The target is the bacterial ribonuclease VapC.

Target sequence: MIVIDTHVLVWTMQDDARLGAQARRIIDEMIGKSRILVSAITPWEIAMLVQKGRLALGDEVGRWVDSALSLPGLQLAPLEPSIAVDSVRLPGEFHADPADRIIVATARLHRVPLLTADQAILSYGARGHLQALAAG

Starting nanobody, numbered sequentially along the chain: QVQLVESGGGMVQPGGSLRLSCAASGFTFKHSSMSWVRRAPGKGPEWVSYINPSGKLKIYADSVKGRFTISRDNAKNTLYLQMNSLKPEDTALYYCARTYYEGGTNKTYWGQGTQVTVSS

Every structure and every effect on binding described here is computed rather than measured.

The first design makes the substitution N106L in the binder's CDR3, where Asn106 only grazes the target's Leu69 and Ser70. The change is predicted to weaken binding. Leucine rests against Ser70, and the binder's His31 gains a hydrogen bond to target Arg63, but a nonpolar side chain may be a poor match for the surroundings of position 106. The starting nanobody remains the parent sequence.

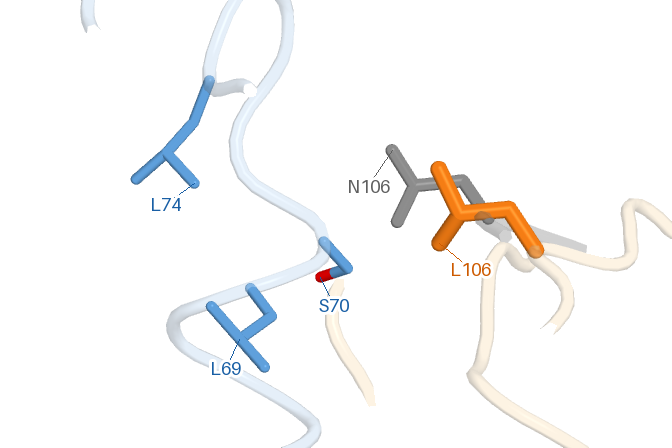
N106L near target Leu69, Ser70 and Leu74, with the old side chain gray, the new one orange and target residues blue. Each close-up shows one of several predicted models, with close polar atoms joined by dashes; some don't hold up in repeat predictions, and the text doesn't count them.

In CDR1, S33Y replaces a serine that hydrogen-bonds to Ser67 on a target helix. The calculation strongly disfavors this design, and it is dropped. No reliable bound arrangement emerges, so there are no new contacts to inspect. The tyrosine ring is probably too large for a spot so close to the helix.

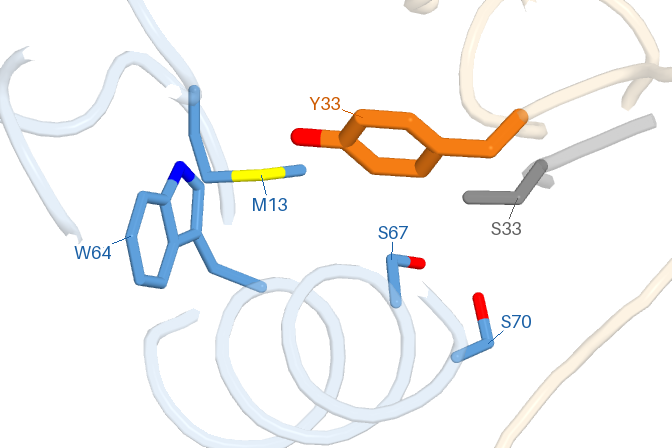
S33Y with target Met13, Trp64, Ser67 and Ser70.

Tyr101 in CDR3 lies against the target's helical residues Asp66 and Leu69, and Y101V trades its ring for a short, branched side chain. The result is inferior by the score. Valine keeps Leu69 and picks up target Ser70 but loses Asp66, while binder His31 again bonds to target Arg63. Tyrosine likely covers this surface better, and it stays.

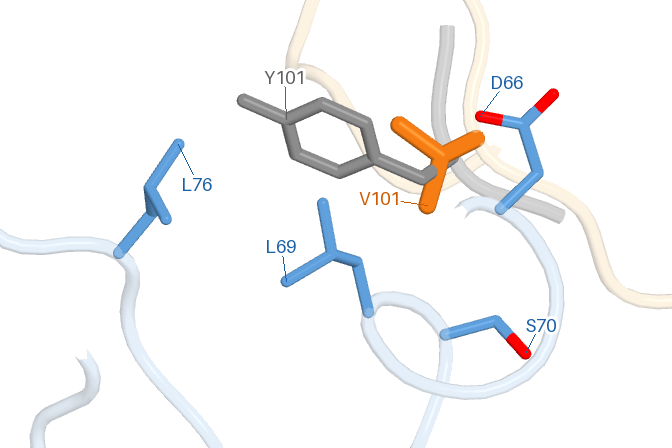
Y101V beside target Asp66, Leu69, Ser70 and Leu76.

The next design combines H31W, L57N and Y101H, one in each CDR. In the parent sequence, His31 touches target Asp59 and Arg63, Leu57 touches target Thr12 and Met13, and Tyr101 touches target Asp66 and Leu69. Together the substitutions are predicted to weaken binding greatly.

The binder shifts on the target. Trp31 meets Arg63, Asn57 contacts Met13 and hydrogen-bonds to target Trp64, and His101 only brushes target Leu76. Although some contacts form elsewhere, binder Ser33 and Asn52 lose their hydrogen bonds to target Ser67 and the Met13 backbone. That disruption may explain the result, but no single substitution can be blamed, and none is kept.

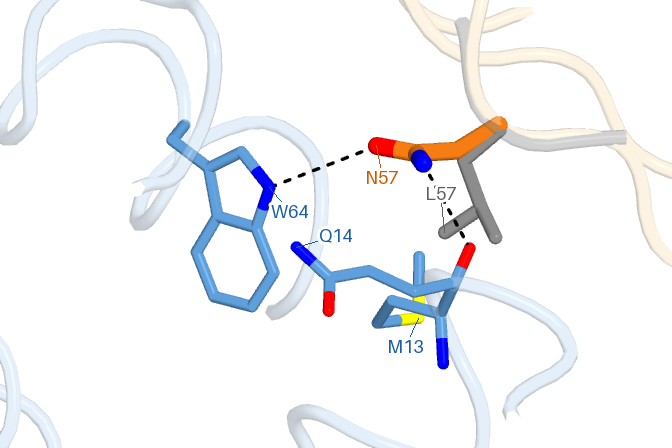
L57N near target Met13, Gln14 and Trp64, with the old binder overlaid on the new pose.

Y50V shrinks a CDR2 residue that sits against Leu71 and Pro72 in a target loop. The score is essentially unchanged, and the parent sequence stands. Valine reaches both residues, suggesting that this packing does not require an aromatic ring.

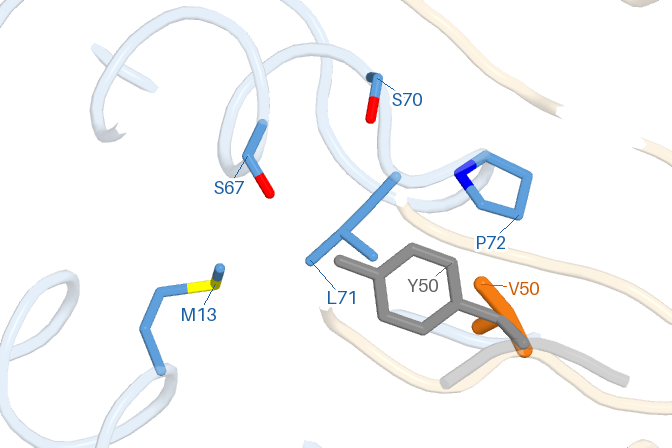
Y50V with target Met13, Ser67, Ser70, Leu71 and Pro72.

Back in CDR1, H31K puts lysine in place of the histidine touching target Asp59 and Arg63. This is computed to be unfavorable, so His31 stays. Lysine loses Asp59 and lies against Arg63, bringing positive charges close together, and their repulsion is a plausible cause. Binder Lys56 also loses contact with target Gln14.

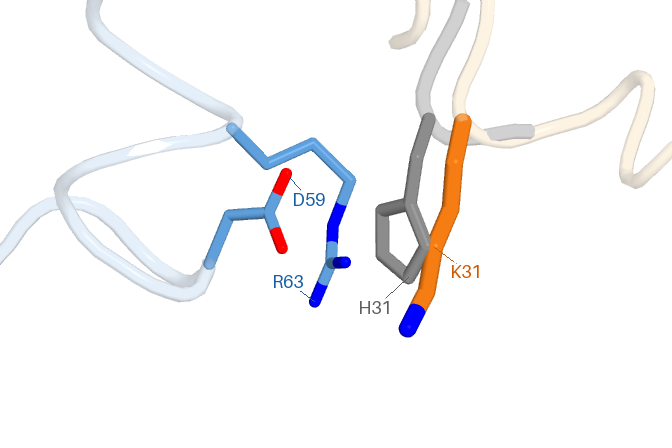
H31K next to target Asp59 and Arg63.

Y101D changes the CDR3 tyrosine resting on target Asp66 and Leu69 to aspartate. By the model, this design is far less likely to bind, and it is set aside. The binder cannot be placed with confidence. As with valine, the broad ring is gone, and a negative charge near Asp66 may add to the cost.

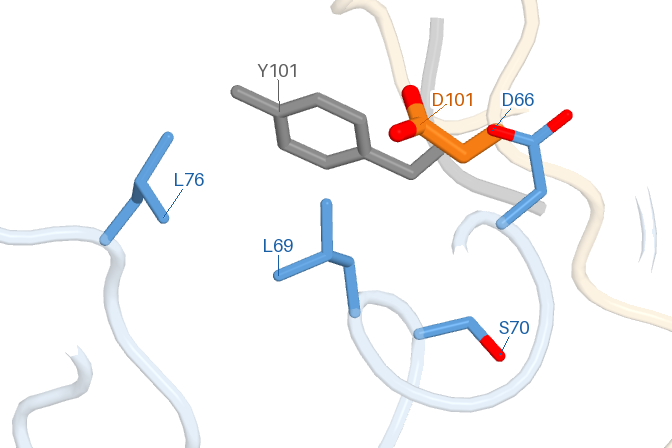
Y101D with target Asp66, Leu69, Ser70 and Leu76.

Thr99 in CDR3 makes only glancing contact with target Ser70, and T99E gives it a longer, acidic side chain. The calculation is indifferent, so threonine is retained. Glutamate hardly engages Ser70 either. Elsewhere, binder His31 bonds to target Arg63 and binder Asn106 settles against Ser70, with no evident net benefit.

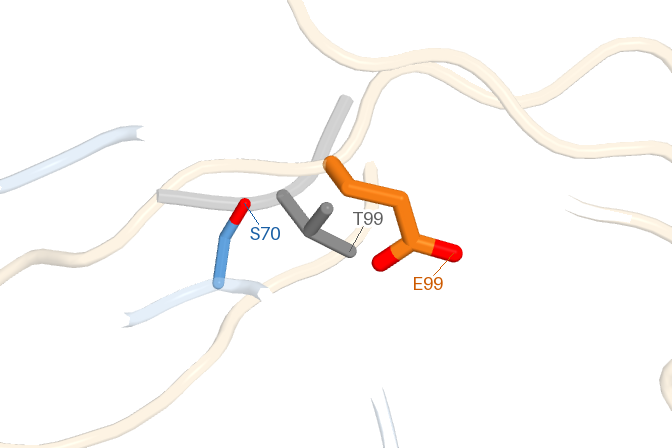
T99E beside target Ser70.

Y50N places a small polar residue where the CDR2 tyrosine meets target Leu71 and Pro72. Predicted binding stays about level, and the substitution is not carried forward. Asparagine keeps only Pro72, but binder Leu57 now reaches Leu71, which may compensate.

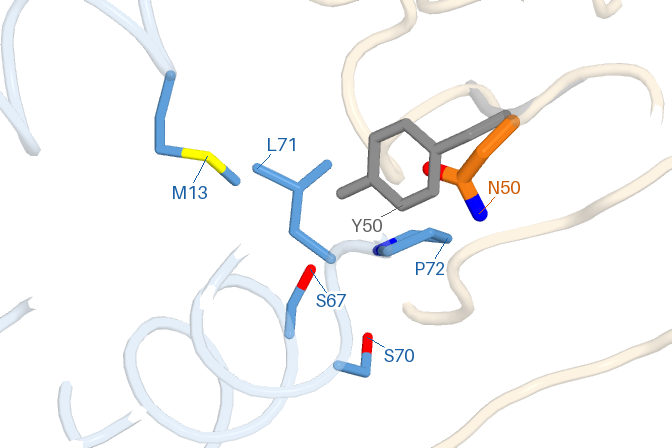
Y50N among target Met13, Ser67, Ser70, Leu71 and Pro72.

I59F, T99D and Y100L arrive together. Ile59 in CDR2 contacts target Ile31 and Leu71, while Thr99 and Tyr100 in CDR3 just skim target Ser70. The design is comparable to the parent sequence by the score and does not replace it. Phe59 adds contacts with target Ile27 and Asp28, Asp99 and Leu100 stay peripheral, and binder Lys56 loses target Gln14. The individual effects could be small or could cancel.

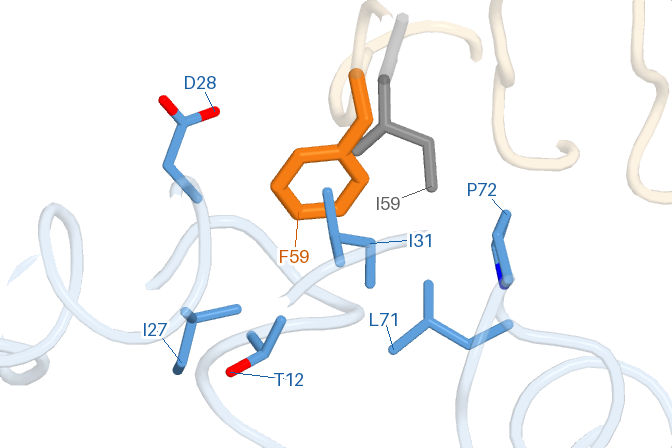
I59F with target Ile27, Asp28, Ile31 and Leu71.

N106Q lengthens by one carbon the CDR3 asparagine that lightly touches target Leu69 and Ser70. The substitution is predicted to strengthen binding, and it enters the parent sequence. Glutamine lies against Ser70 and hydrogen-bonds to the target backbone at Leu69, Leu71 and Leu74. Both reach and polarity seem to matter, since asparagine has the same amide on a shorter arm and leucine's side chain cannot form these bonds.

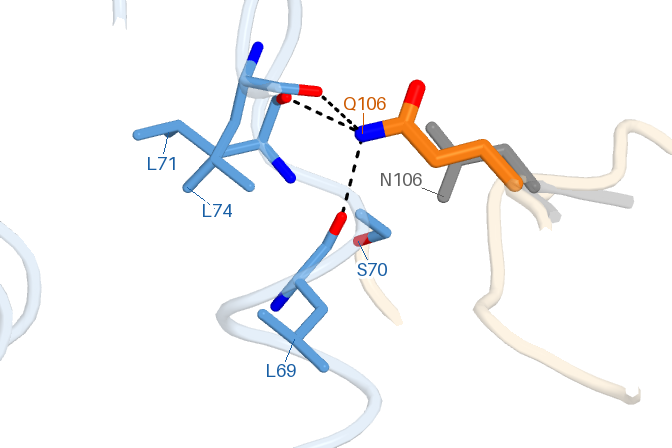
N106Q with target Leu69, Ser70, Leu71 and Leu74.

On this new background, S33L replaces a CDR1 serine that now hydrogen-bonds to both Ser67 and Ser70 of the target. The calculation disfavors it, and serine stays. Leucine finds target Leu71 but gives up those bonds. Taken with the tyrosine result, this suggests that the position suits a small, polar side chain.

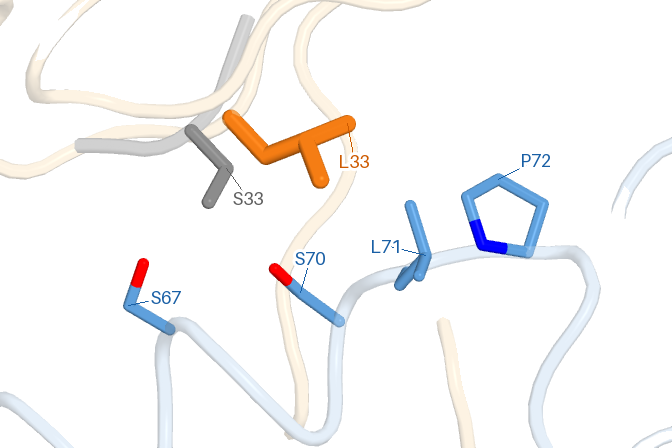
S33L near target Ser67, Ser70, Leu71 and Pro72.

Y50K brings lysine to the CDR2 site against target Leu71 and Pro72. The design is far inferior by the score and is discarded. It yields no dependable pose, so contacts cannot supply an explanation. Because valine and asparagine are tolerated in the earlier parent sequence, the likely problem is a long, charged side chain pressed against a nonpolar patch.

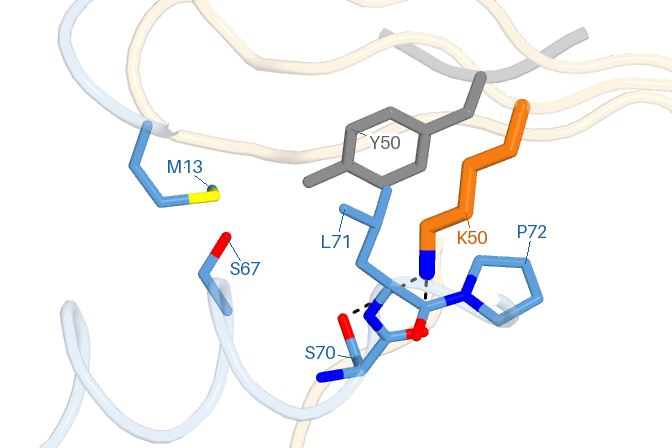
Y50K alongside target Met13, Ser67, Ser70, Leu71 and Pro72.

T99N gives a neutral amide to the CDR3 position that scarcely meets target Ser70. This is computed to be favorable, and Asn99 joins Gln106 in the parent sequence. The contacts do not explain the gain, since asparagine is just as marginal at Ser70 and the binder's framework Trp47 loses contact with target Pro72.

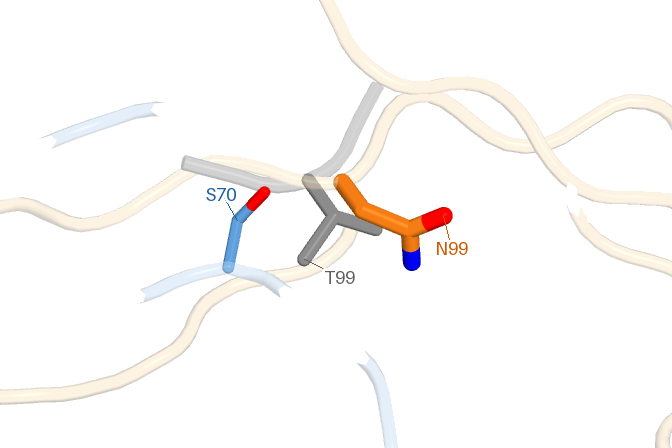
T99N next to target Ser70.

L57F, K58I and I59P rewrite a stretch of CDR2. Beforehand, Leu57 touches target Thr12 and Met13, Lys58 has no persistent partner on the target, and Ile59 touches target Ile31. The model finds this design more likely to bind, and all three substitutions are carried forward.

Phe57 keeps leucine's contacts and extends to target Ile31 and Leu71, Pro59 holds on to Ile31, and Ile58 still makes no steady contact. Binder Trp47 now meets target Gly32, and binder Tyr50 hydrogen-bonds to the backbone of target Ser67. A ring spanning this hydrophobic patch is a plausible explanation, though its effect cannot be separated from those of its neighbors.

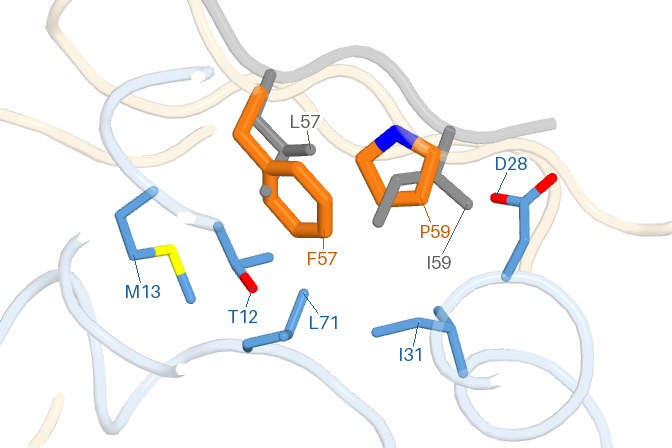
L57F and I59P with target Thr12, Met13, Asp28, Ile31 and Leu71.

Another design pairs F57I in CDR2 with N99S and Y100L in CDR3. Phe57 spans target Thr12, Met13, Ile31 and Leu71, whereas Asn99 grazes target Ser70 and Pro72, and Tyr100 grazes Ser70. The combination is predicted to weaken binding sharply and is not kept.

Ile57 reaches only Thr12 and Met13, while Ser99 and Leu100 make little contact. Binder Pro53 leaves target Ser67, and binder Lys56 moves from target Gln14 to Asp15. Binder Tyr101 gains a backbone hydrogen bond with target Asp66 and a contact with target Leu76. Reduced hydrophobic coverage and the removal of Asn99 may both contribute to the decline.

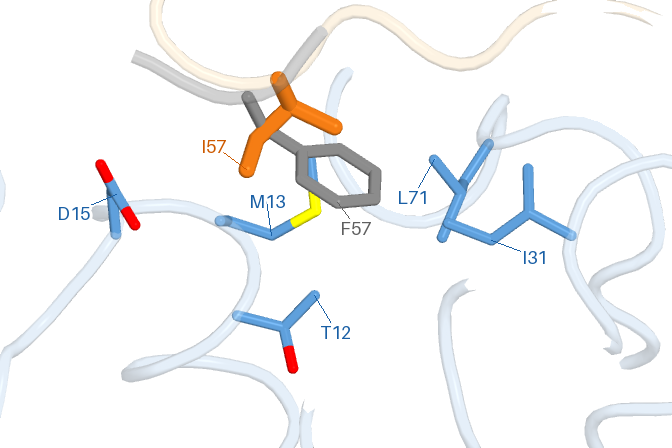
F57I with target Thr12, Met13, Asp15, Ile31 and Leu71.

The best design overall carries L57F, K58I, I59P, T99N and N106Q. It is far superior to the starting nanobody by the score, and its interface is predicted with confidence.

Final sequence: QVQLVESGGGMVQPGGSLRLSCAASGFTFKHSSMSWVRRAPGKGPEWVSYINPSGKFIPYADSVKGRFTISRDNAKNTLYLQMNSLKPEDTALYYCARNYYEGGTQKTYWGQGTQVTVSS

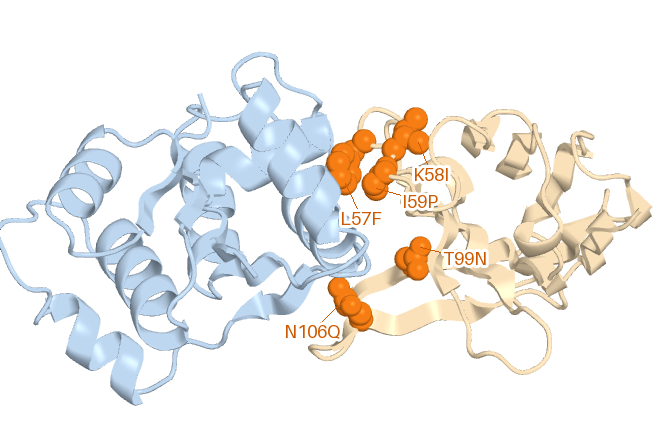
The final complex, with the target pale blue, the binder pale orange and side chains that differ from the start as orange spheres.

Against VapC, the predictions favor a binder that combines well-placed hydrogen bonds with broad hydrophobic packing. The polar anchors are glutamine at binder position 106, which reaches the target backbone at Leu69, Leu71 and Leu74, and a small serine at 33, which bonds to target Ser67 and Ser70. For packing, they favor tyrosine at 101 over target Asp66 and Leu69, and Phe57, introduced along with Ile58 and Pro59, across target Thr12, Met13, Ile31 and Leu71. Asparagine is preferred at binder position 99 for reasons that remain unclear, while position 50 accepts uncharged residues of different sizes.

The modelled interface also includes a hydrogen bond from binder Asn52 to the target's Met13 backbone, and salt bridges from framework Asp62 and Lys65 to target Lys33 and Asp28, although Asp62 sits near the like-charged target Glu29. These binder positions are untested. The changes the predictions argue against are bulky residues at 33, lysine at 31 or 50, valine or aspartate at 101, and leucine at 106.